# Reading a nanobody interface on a bacterial dehydratase

The target is 3-hydroxyacyl-ACP dehydratase from Gammaproteobacteria, an enzyme of bacterial fatty acid synthesis, and the sequence used here may be only one domain of it. The binder is a nanobody, a single antibody domain that reaches its target mainly through three loops, CDR1, CDR2 and CDR3. Every structure and every effect on binding described below was inferred by computation; none was observed in an experiment.

Target sequence: MERREFGRLIPHTGTMSLLDRVLAWDADGIRCSASSHRNPGHPLAEDGRLHAVCGVEYAAQAVALHAALAAPPDHAAEPVPGYLAGIRRLELMAMRLDDITEDLIVDARCQVADGGGLLYEFDLTAGSHRVLAGSLTILFPRG

Starting nanobody sequence: EVQLVESGGGLVQAGGSLRLSCVASGIDISDNLMAWYRQPPGNERDWVATIFGGMTPDADSVKGRFTVSRDNAKNTLYLQMNSLEPEDTATYYCWDKFNNIWGQGTLVTVSS

Structure prediction before any mutation:
Amino acid sequence: MERREFGRLIPHTGTMSLLDRVLAWDADGIRCSASSHRNPGHPLAEDGRLHAVCGVEYAAQAVALHAALAAPPDHAAEPVPGYLAGIRRLELMAMRLDDITEDLIVDARCQVADGGGLLYEFDLTAGSHRVLAGSLTILFPRG
Amino acid sequence: EVQLVESGGGLVQAGGSLRLSCVASGIDISDNLMAWYRQPPGNERDWVATIFGGMTPDADSVKGRFTVSRDNAKNTLYLQMNSLEPEDTATYYCWDKFNNIWGQGTLVTVSS
């Protein structure tokens, strides 16, 4: 699934749209690929360096996309922007993303979903190497 | 007039197969997120399978037994149901996410 297709489900646009493709998804999770970490104009880069912790934004976008894809019909009438409320158990196996030659693979699995928020575990990999892992919480504002 | 019309439901014995159709009129479903839901008697409507962007994820309860597909030339969504079980007894609905419209449903009854 290409960005042309999934871009209709998420609010991120331009250079802040970090994901290239959805490789797989189901009710419980999503796998995406990205190459934007090698973009010289990356919006999160500082002095030409993209710190590995920026991989959390890749995971957050994958989670937002999965939430939109898996949303039940009575809650999916309009996209509701969620926000990152917490990060736990963050493990960094790399220092920076901008020097990684392989595509990033983002895996996110839903562990908890309730009316106020979502808890996901995520992994970023590149080729055979682990890059970043952890869990994140997304909250939805009440209208 | 925009509508989705399901058909192909009926009575079938356990282990049997059925193919459901959902014909769209007034809209083009070829690039839409389309899904099948089912409502067992006295229960809430449950997700069955989705088709979008060349992907067809499905619920664990139907995995390996049901297949969603789309014929763009006929503007029609399909659900092939194999190895049917009594627990598959439900009214089956098709849904278009981007237009937020439902069909009227087609009843599937699986006898033991």

Residues are numbered sequentially along each chain, so the nanobody positions do not follow a standard antibody scheme.

The site on the target combines helix residues (Arg4, Glu5, Arg8, Leu9, Ala68 and Leu69), a strand running from Val22 to Asp26, and loop residues Met1, Ala27, Ala71 and Pro73. Much of it is greasy, with charged residues such as Arg8 and Glu5 among the hydrophobic ones.

In the starting model, the nanobody's CDR2 covered the middle of this surface. Its Phe52 lay against target residues Met1, Glu5, Leu9 and Leu69, while its Met55 reached Met1 and the strand from Val22 to Trp25. Thr50 and Pro57 also touched Trp25. From CDR3, Trp95 met Pro73, and Phe98 met Arg8 and Leu9. Two framework aromatics, Tyr37 and Trp102, sat on Pro73 as well. One blemish was binder Asp60, close to target Asp28, which has the same negative charge.

## CDR3 and CDR2 against loop, strand and helix

The first mutant carried p.Trp95Tyr, in CDR3. It was inferior to the template, here the starting design, by a wide margin in the score. Trp95 had rested on the target's Pro73, but with tyrosine the model no longer gave a trustworthy placement of the nanobody. A likely reason is that tyrosine's smaller ring offers less surface to the proline. The substitution was dropped.

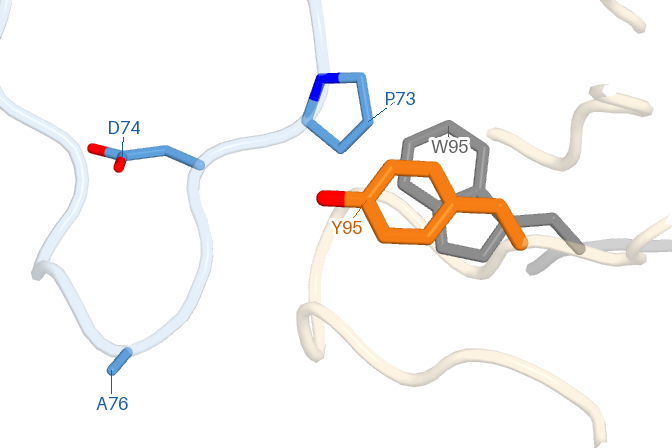
The p.Trp95Tyr substitution, with the old side chain in gray, the new one in orange and target residues Pro73, Asp74 and Ala76 in blue. In every panel, a dashed line is a polar contact in that particular model; the description keeps to bonds found in a majority of the models.

The next mutant tested p.Met55Leu, in CDR2. It was superior by the score, and it became the template. Met55 had touched the target's Met1, Val22, Leu23, Ala24 and Trp25; Leu55 kept only the first three. Elsewhere, binder Trp95 picked up a contact with target Ala76. A shorter list of contacts at position 55 does not explain a gain, though leucine at least preserved the greasy character that this patch shares.

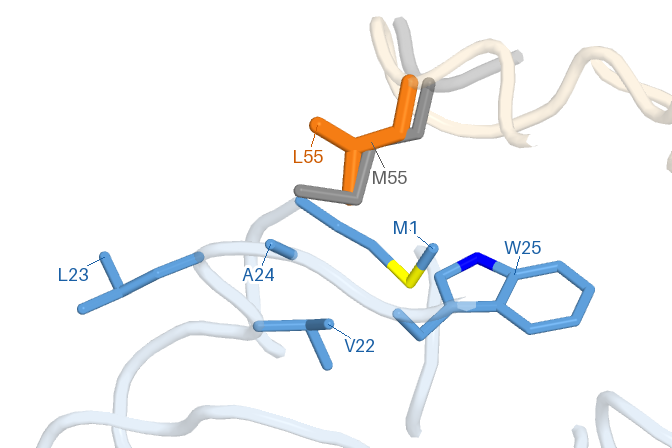
The p.Met55Leu substitution, drawn with target residues Met1, Val22, Leu23, Ala24 and Trp25.

Attention then moved to p.Phe98Tyr, in CDR3. This substitution was strongly disfavored by the calculation, so the template stayed as it was. Phe98 had lain against target residues Arg8 and Leu9, and the tyrosine version lost a reliable pose altogether. The two side chains differ only by a hydroxyl, so the inference is that this added polar group was poorly tolerated there.

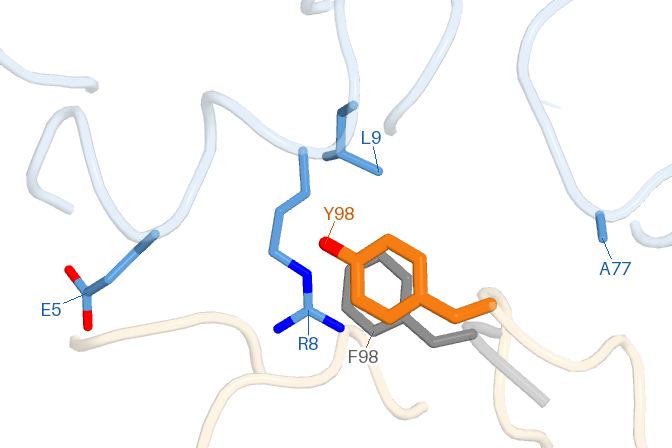
The p.Phe98Tyr substitution, drawn with target residues Glu5, Arg8, Leu9 and Ala77.

## The CDR2 turn and CDR1 beside Arg8

The p.Gly54Asp mutant changed a small CDR2 residue that had no lasting contact with the target. Its predicted binding was reduced, and the glycine was retained. That happened even though the side chain of Asp54 formed a new hydrogen bond to the backbone of target Met1. The contacts therefore do not account for the loss. One possibility is that the loop benefits from glycine's unusual flexibility, which aspartate lacks.

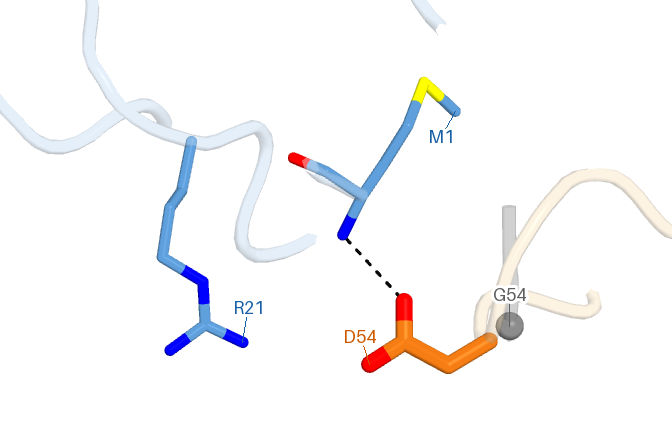
The p.Gly54Asp substitution, drawn with target residues Met1 and Arg21.

In CDR1, the p.Asn32Glu substitution was predicted to boost binding, and it was carried forward alongside Leu55. Asn32 had made only passing contact with the target's Arg8. Glu32 formed a salt bridge with it in the model. The natural inference is charge: a negative side chain suits a positively charged arginine better than a neutral amide does.

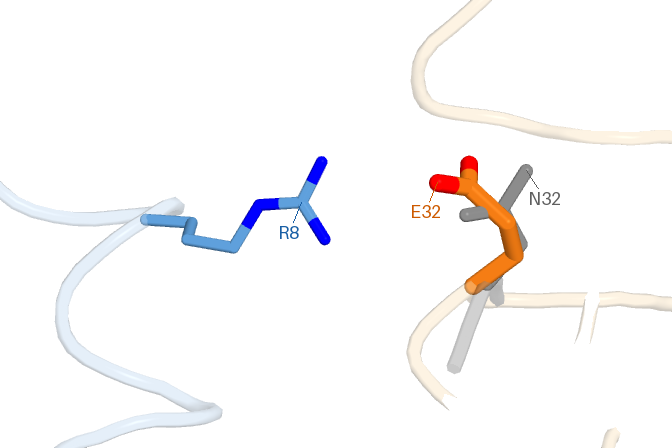
The p.Asn32Glu substitution, drawn with target residue Arg8.

## CDR2 on the Met1 and Leu69 surface

The p.Leu55Lys mutant returned to the CDR2 position that now held leucine. It was expected to hurt badly, and the template did not change. Leu55 had nestled against target residues Met1, Val22 and Leu23; once lysine replaced it, no dependable pose remained. A positive charge is probably a poor match for such a greasy surface.

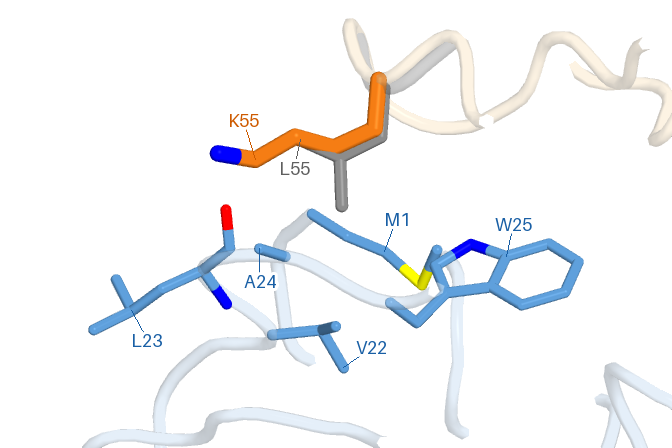
The p.Leu55Lys substitution, laid onto the template's pose, with target residues Met1, Val22, Leu23, Ala24 and Trp25.

Another CDR2 mutant replaced an aromatic side chain through p.Phe52Arg. By the score it was far inferior, and Phe52 was kept. In the template, that phenylalanine covered target residues Met1, Glu5 and Leu69. With arginine, the predicted complex could not be placed with confidence. Glu5 might have seemed a partner for the new positive charge, but that evidently did not make up for losing the greasy ring.

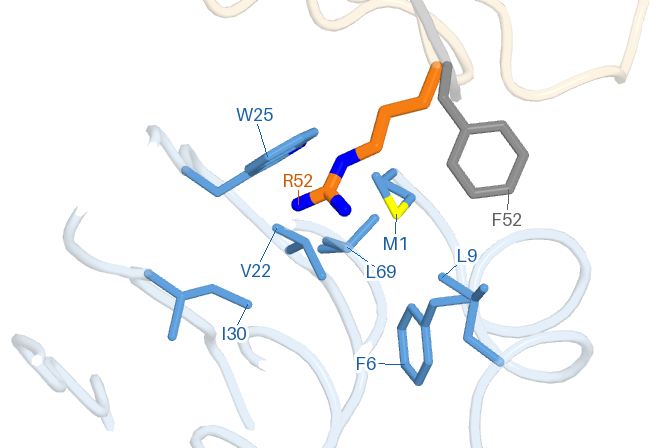
The p.Phe52Arg substitution, laid onto the template's pose, with target residues including Met1, Leu9, Trp25 and Leu69.

The same position was then given a milder change, p.Phe52Leu. Predicted binding was again reduced sharply, leaving the template intact. Phe52's contacts with target residues Met1, Glu5 and Leu69 were lost along with any credible pose. Because leucine is itself greasy, hydrophobicity alone does not seem to be enough. The larger, aromatic side chain of phenylalanine appears to matter too.

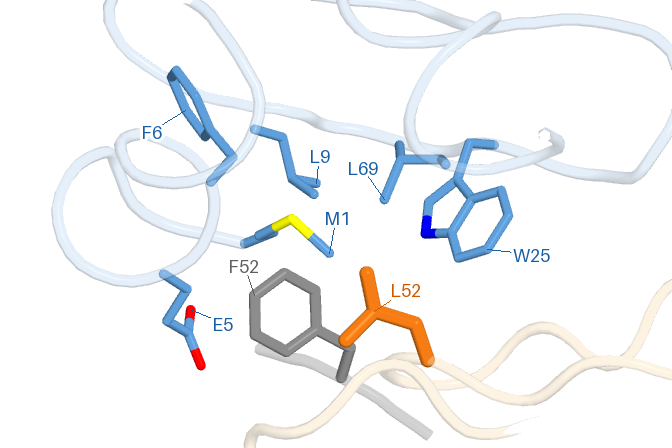
The p.Phe52Leu substitution, drawn with target residues including Met1, Glu5, Leu9 and Leu69.

## CDR3 on Arg8, and CDR2 along the strand

The p.Phe98Tyr substitution was tried again, this time in a template carrying Leu55 and Glu32. It was just as heavily disfavored by the calculation, and Phe98 remained. The phenylalanine still rested on target residues Arg8 and Leu9, and tyrosine once more left the model without a convincing pose. The neighboring improvements had not made the extra hydroxyl any more acceptable.

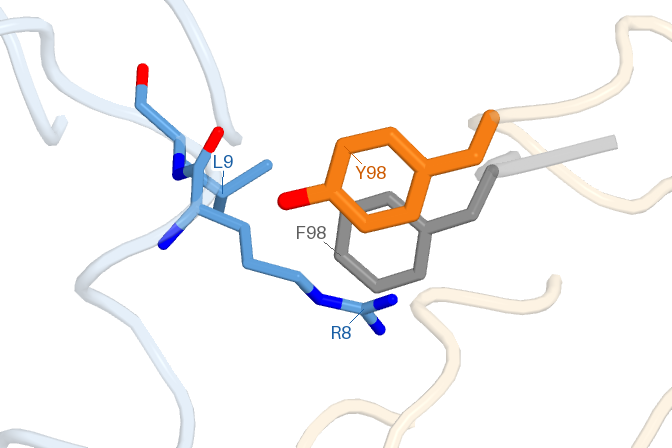
The p.Phe98Tyr substitution in the updated template, drawn with target residues Arg8 and Leu9.

Next came p.Leu55Asn, which put a polar but uncharged side chain in CDR2. This mutant was predicted to diminish binding severely, so leucine stayed. Its contacts with the target's Met1, Val22 and Leu23 gave way to an unresolved pose. Since asparagine carries no charge, the trouble at this position seems to extend to polarity in general.

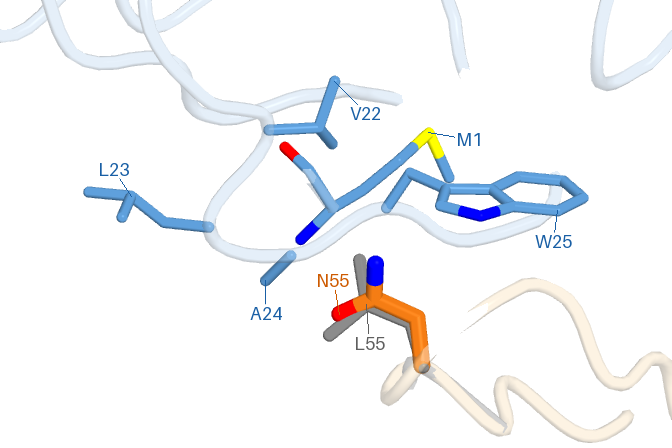
The p.Leu55Asn substitution, laid onto the template's pose, with target residues Met1, Val22, Leu23, Ala24 and Trp25.

The p.Thr50Ile mutant altered another CDR2 residue, one that sat against the target's Trp25. It was inferior by a large margin in the score and was not adopted. No confident arrangement survived the change. The contacts offer no clear explanation, since a greasy isoleucine might have been expected to sit well beside tryptophan. The loss of threonine's hydroxyl or the slightly larger side chain could be responsible.

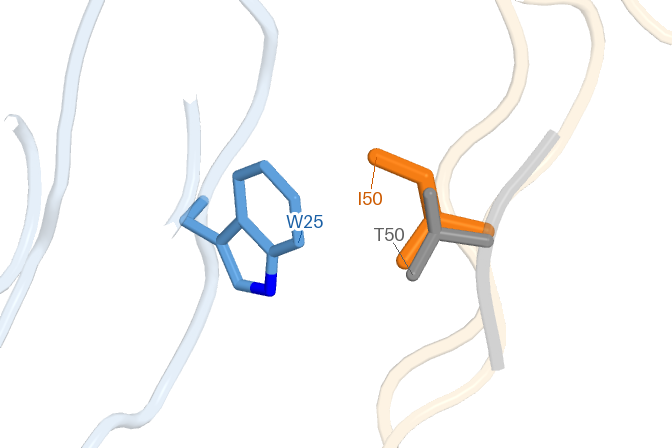
The p.Thr50Ile substitution, laid onto the template's pose, with target residue Trp25.

## CDR1 and CDR2 around Trp25 and Leu69

A CDR1 mutant introduced p.Leu33Tyr. The substitution was favored by the calculation and joined the template, which now held Leu55, Glu32 and Tyr33. Leu33 had only grazed the target's Leu69. Tyr33 lay against both Trp25 and Leu69, and its side chain also formed a hydrogen bond to the backbone of Leu69. Tyrosine plausibly helped because it combines a broad aromatic ring with a polar group.

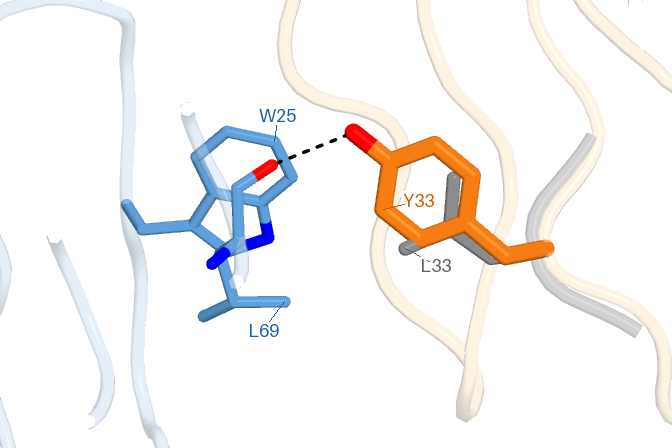
The p.Leu33Tyr substitution, drawn with target residues Trp25 and Leu69.

With Tyr33 in place, p.Phe52Arg was tested a second time in CDR2. It was still expected to hurt greatly, and the template was unchanged. Phe52 had kept its contacts with target residues Met1, Glu5 and Leu69, and arginine again cost the model its confident pose. The added support from CDR1 did not compensate for replacing a greasy ring with a charged chain.

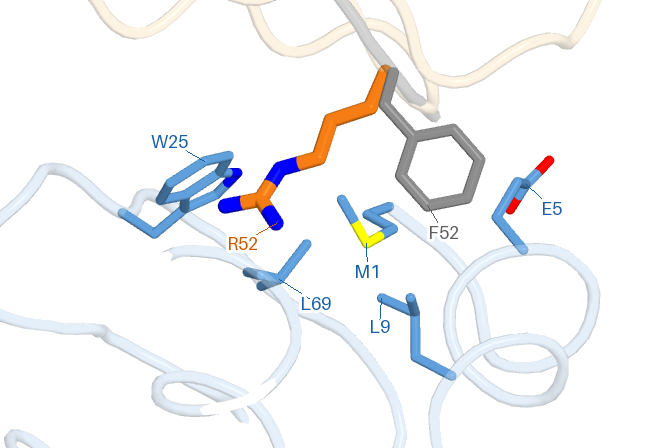
The p.Phe52Arg substitution, laid onto the updated template's pose, with target residues including Met1, Glu5, Leu9 and Leu69.

The p.Leu55Lys substitution was also repeated in this template. Predicted binding was once more much reduced, and Leu55 stayed. The leucine had been touching the target's Met1, Val22 and Leu23, whereas the lysine version had no pose worth trusting. This agrees with the earlier inference that a charge is unwelcome on this greasy patch.

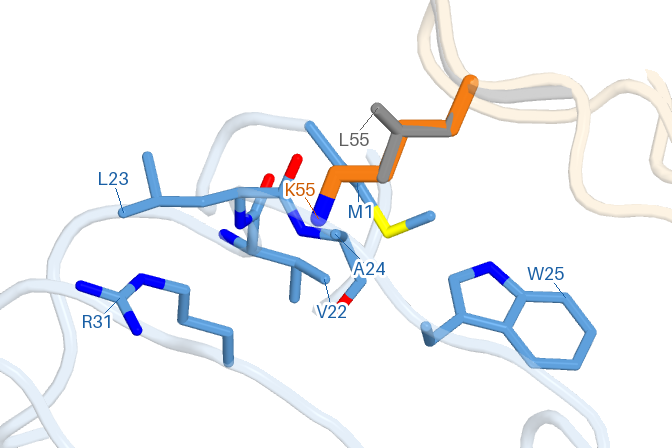
The p.Leu55Lys substitution, laid onto the updated template's pose, with target residues including Met1, Val22, Leu23 and Trp25.

## The CDR1 backbone at Arg8

The p.Asp31Ser mutant changed the residue next to Glu32 in CDR1. Predicted binding was essentially unchanged, and the template kept its aspartate. Both Asp31 and Ser31 made a hydrogen bond to target Arg8 through the binder's backbone. That contact does not depend directly on the side chain, which probably explains why the exchange mattered so little.

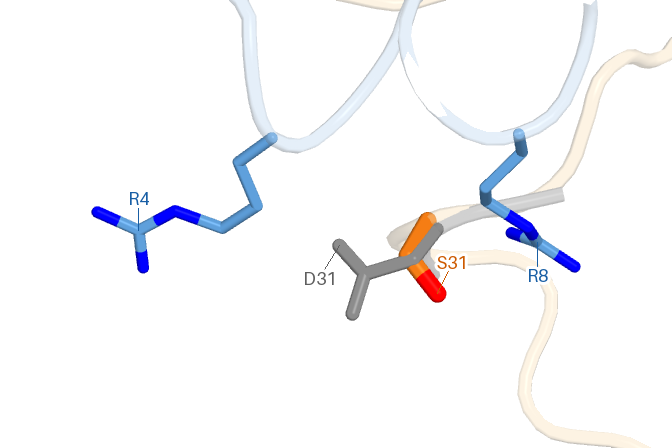
The p.Asp31Ser substitution, drawn with target residues Arg4 and Arg8.

## The complete interface

The best design was therefore the template carrying p.Asn32Glu/p.Leu33Tyr/p.Met55Leu. It was far superior to the starting design by the score, and its modelled interface was confident.

Final nanobody sequence: EVQLVESGGGLVQAGGSLRLSCVASGIDISDEYMAWYRQPPGNERDWVATIFGGLTPDADSVKGRFTVSRDNAKNTLYLQMNSLEPEDTATYYCWDKFNNIWGQGTLVTVSS

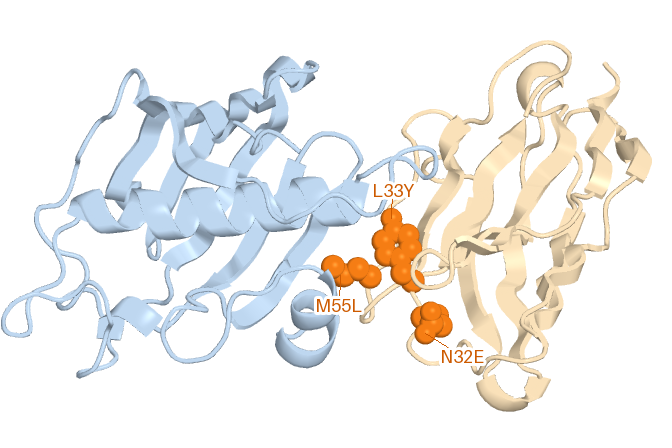
The whole final complex, with the target in pale blue, the nanobody in pale orange and the side chains that differ from the start as orange spheres.

## What this target wants from a binder

The predictions favored a greasy, aromatic core with a well-placed charge at its edge. In CDR2, position 52 called for phenylalanine against target residues Met1, Glu5 and Leu69: neither charged arginine nor smaller leucine could replace it. Position 55 favored leucine, modestly over methionine and strongly over lysine or asparagine, so polar side chains are best avoided there.

In CDR3, the predictions favored tryptophan at 95 by the target's Pro73 and phenylalanine at 98 by Arg8 and Leu9. Tyrosine was the only alternative tried at either position, and it failed at both, so conservative-looking swaps deserve caution.

CDR1 offered the clearest room for new contacts. An acid at 32 was favored opposite the target's Arg8, and tyrosine at 33 was favored beside Trp25 and Leu69, although its ring and its hydrogen bond were never tested separately. Position 31 seemed tolerant, at least of serine.

Threonine at 50 and glycine at 54 were also best left alone, for reasons the contacts do not settle. Asp54 is a useful warning: a new hydrogen bond does not guarantee better predicted binding. The framework aromatics Tyr37 and Trp102, which rest on Pro73, and CDR3's Lys97, which touches Leu9 and bonds to the backbone of Ala68, also belong to the final interface, but their importance was not tested.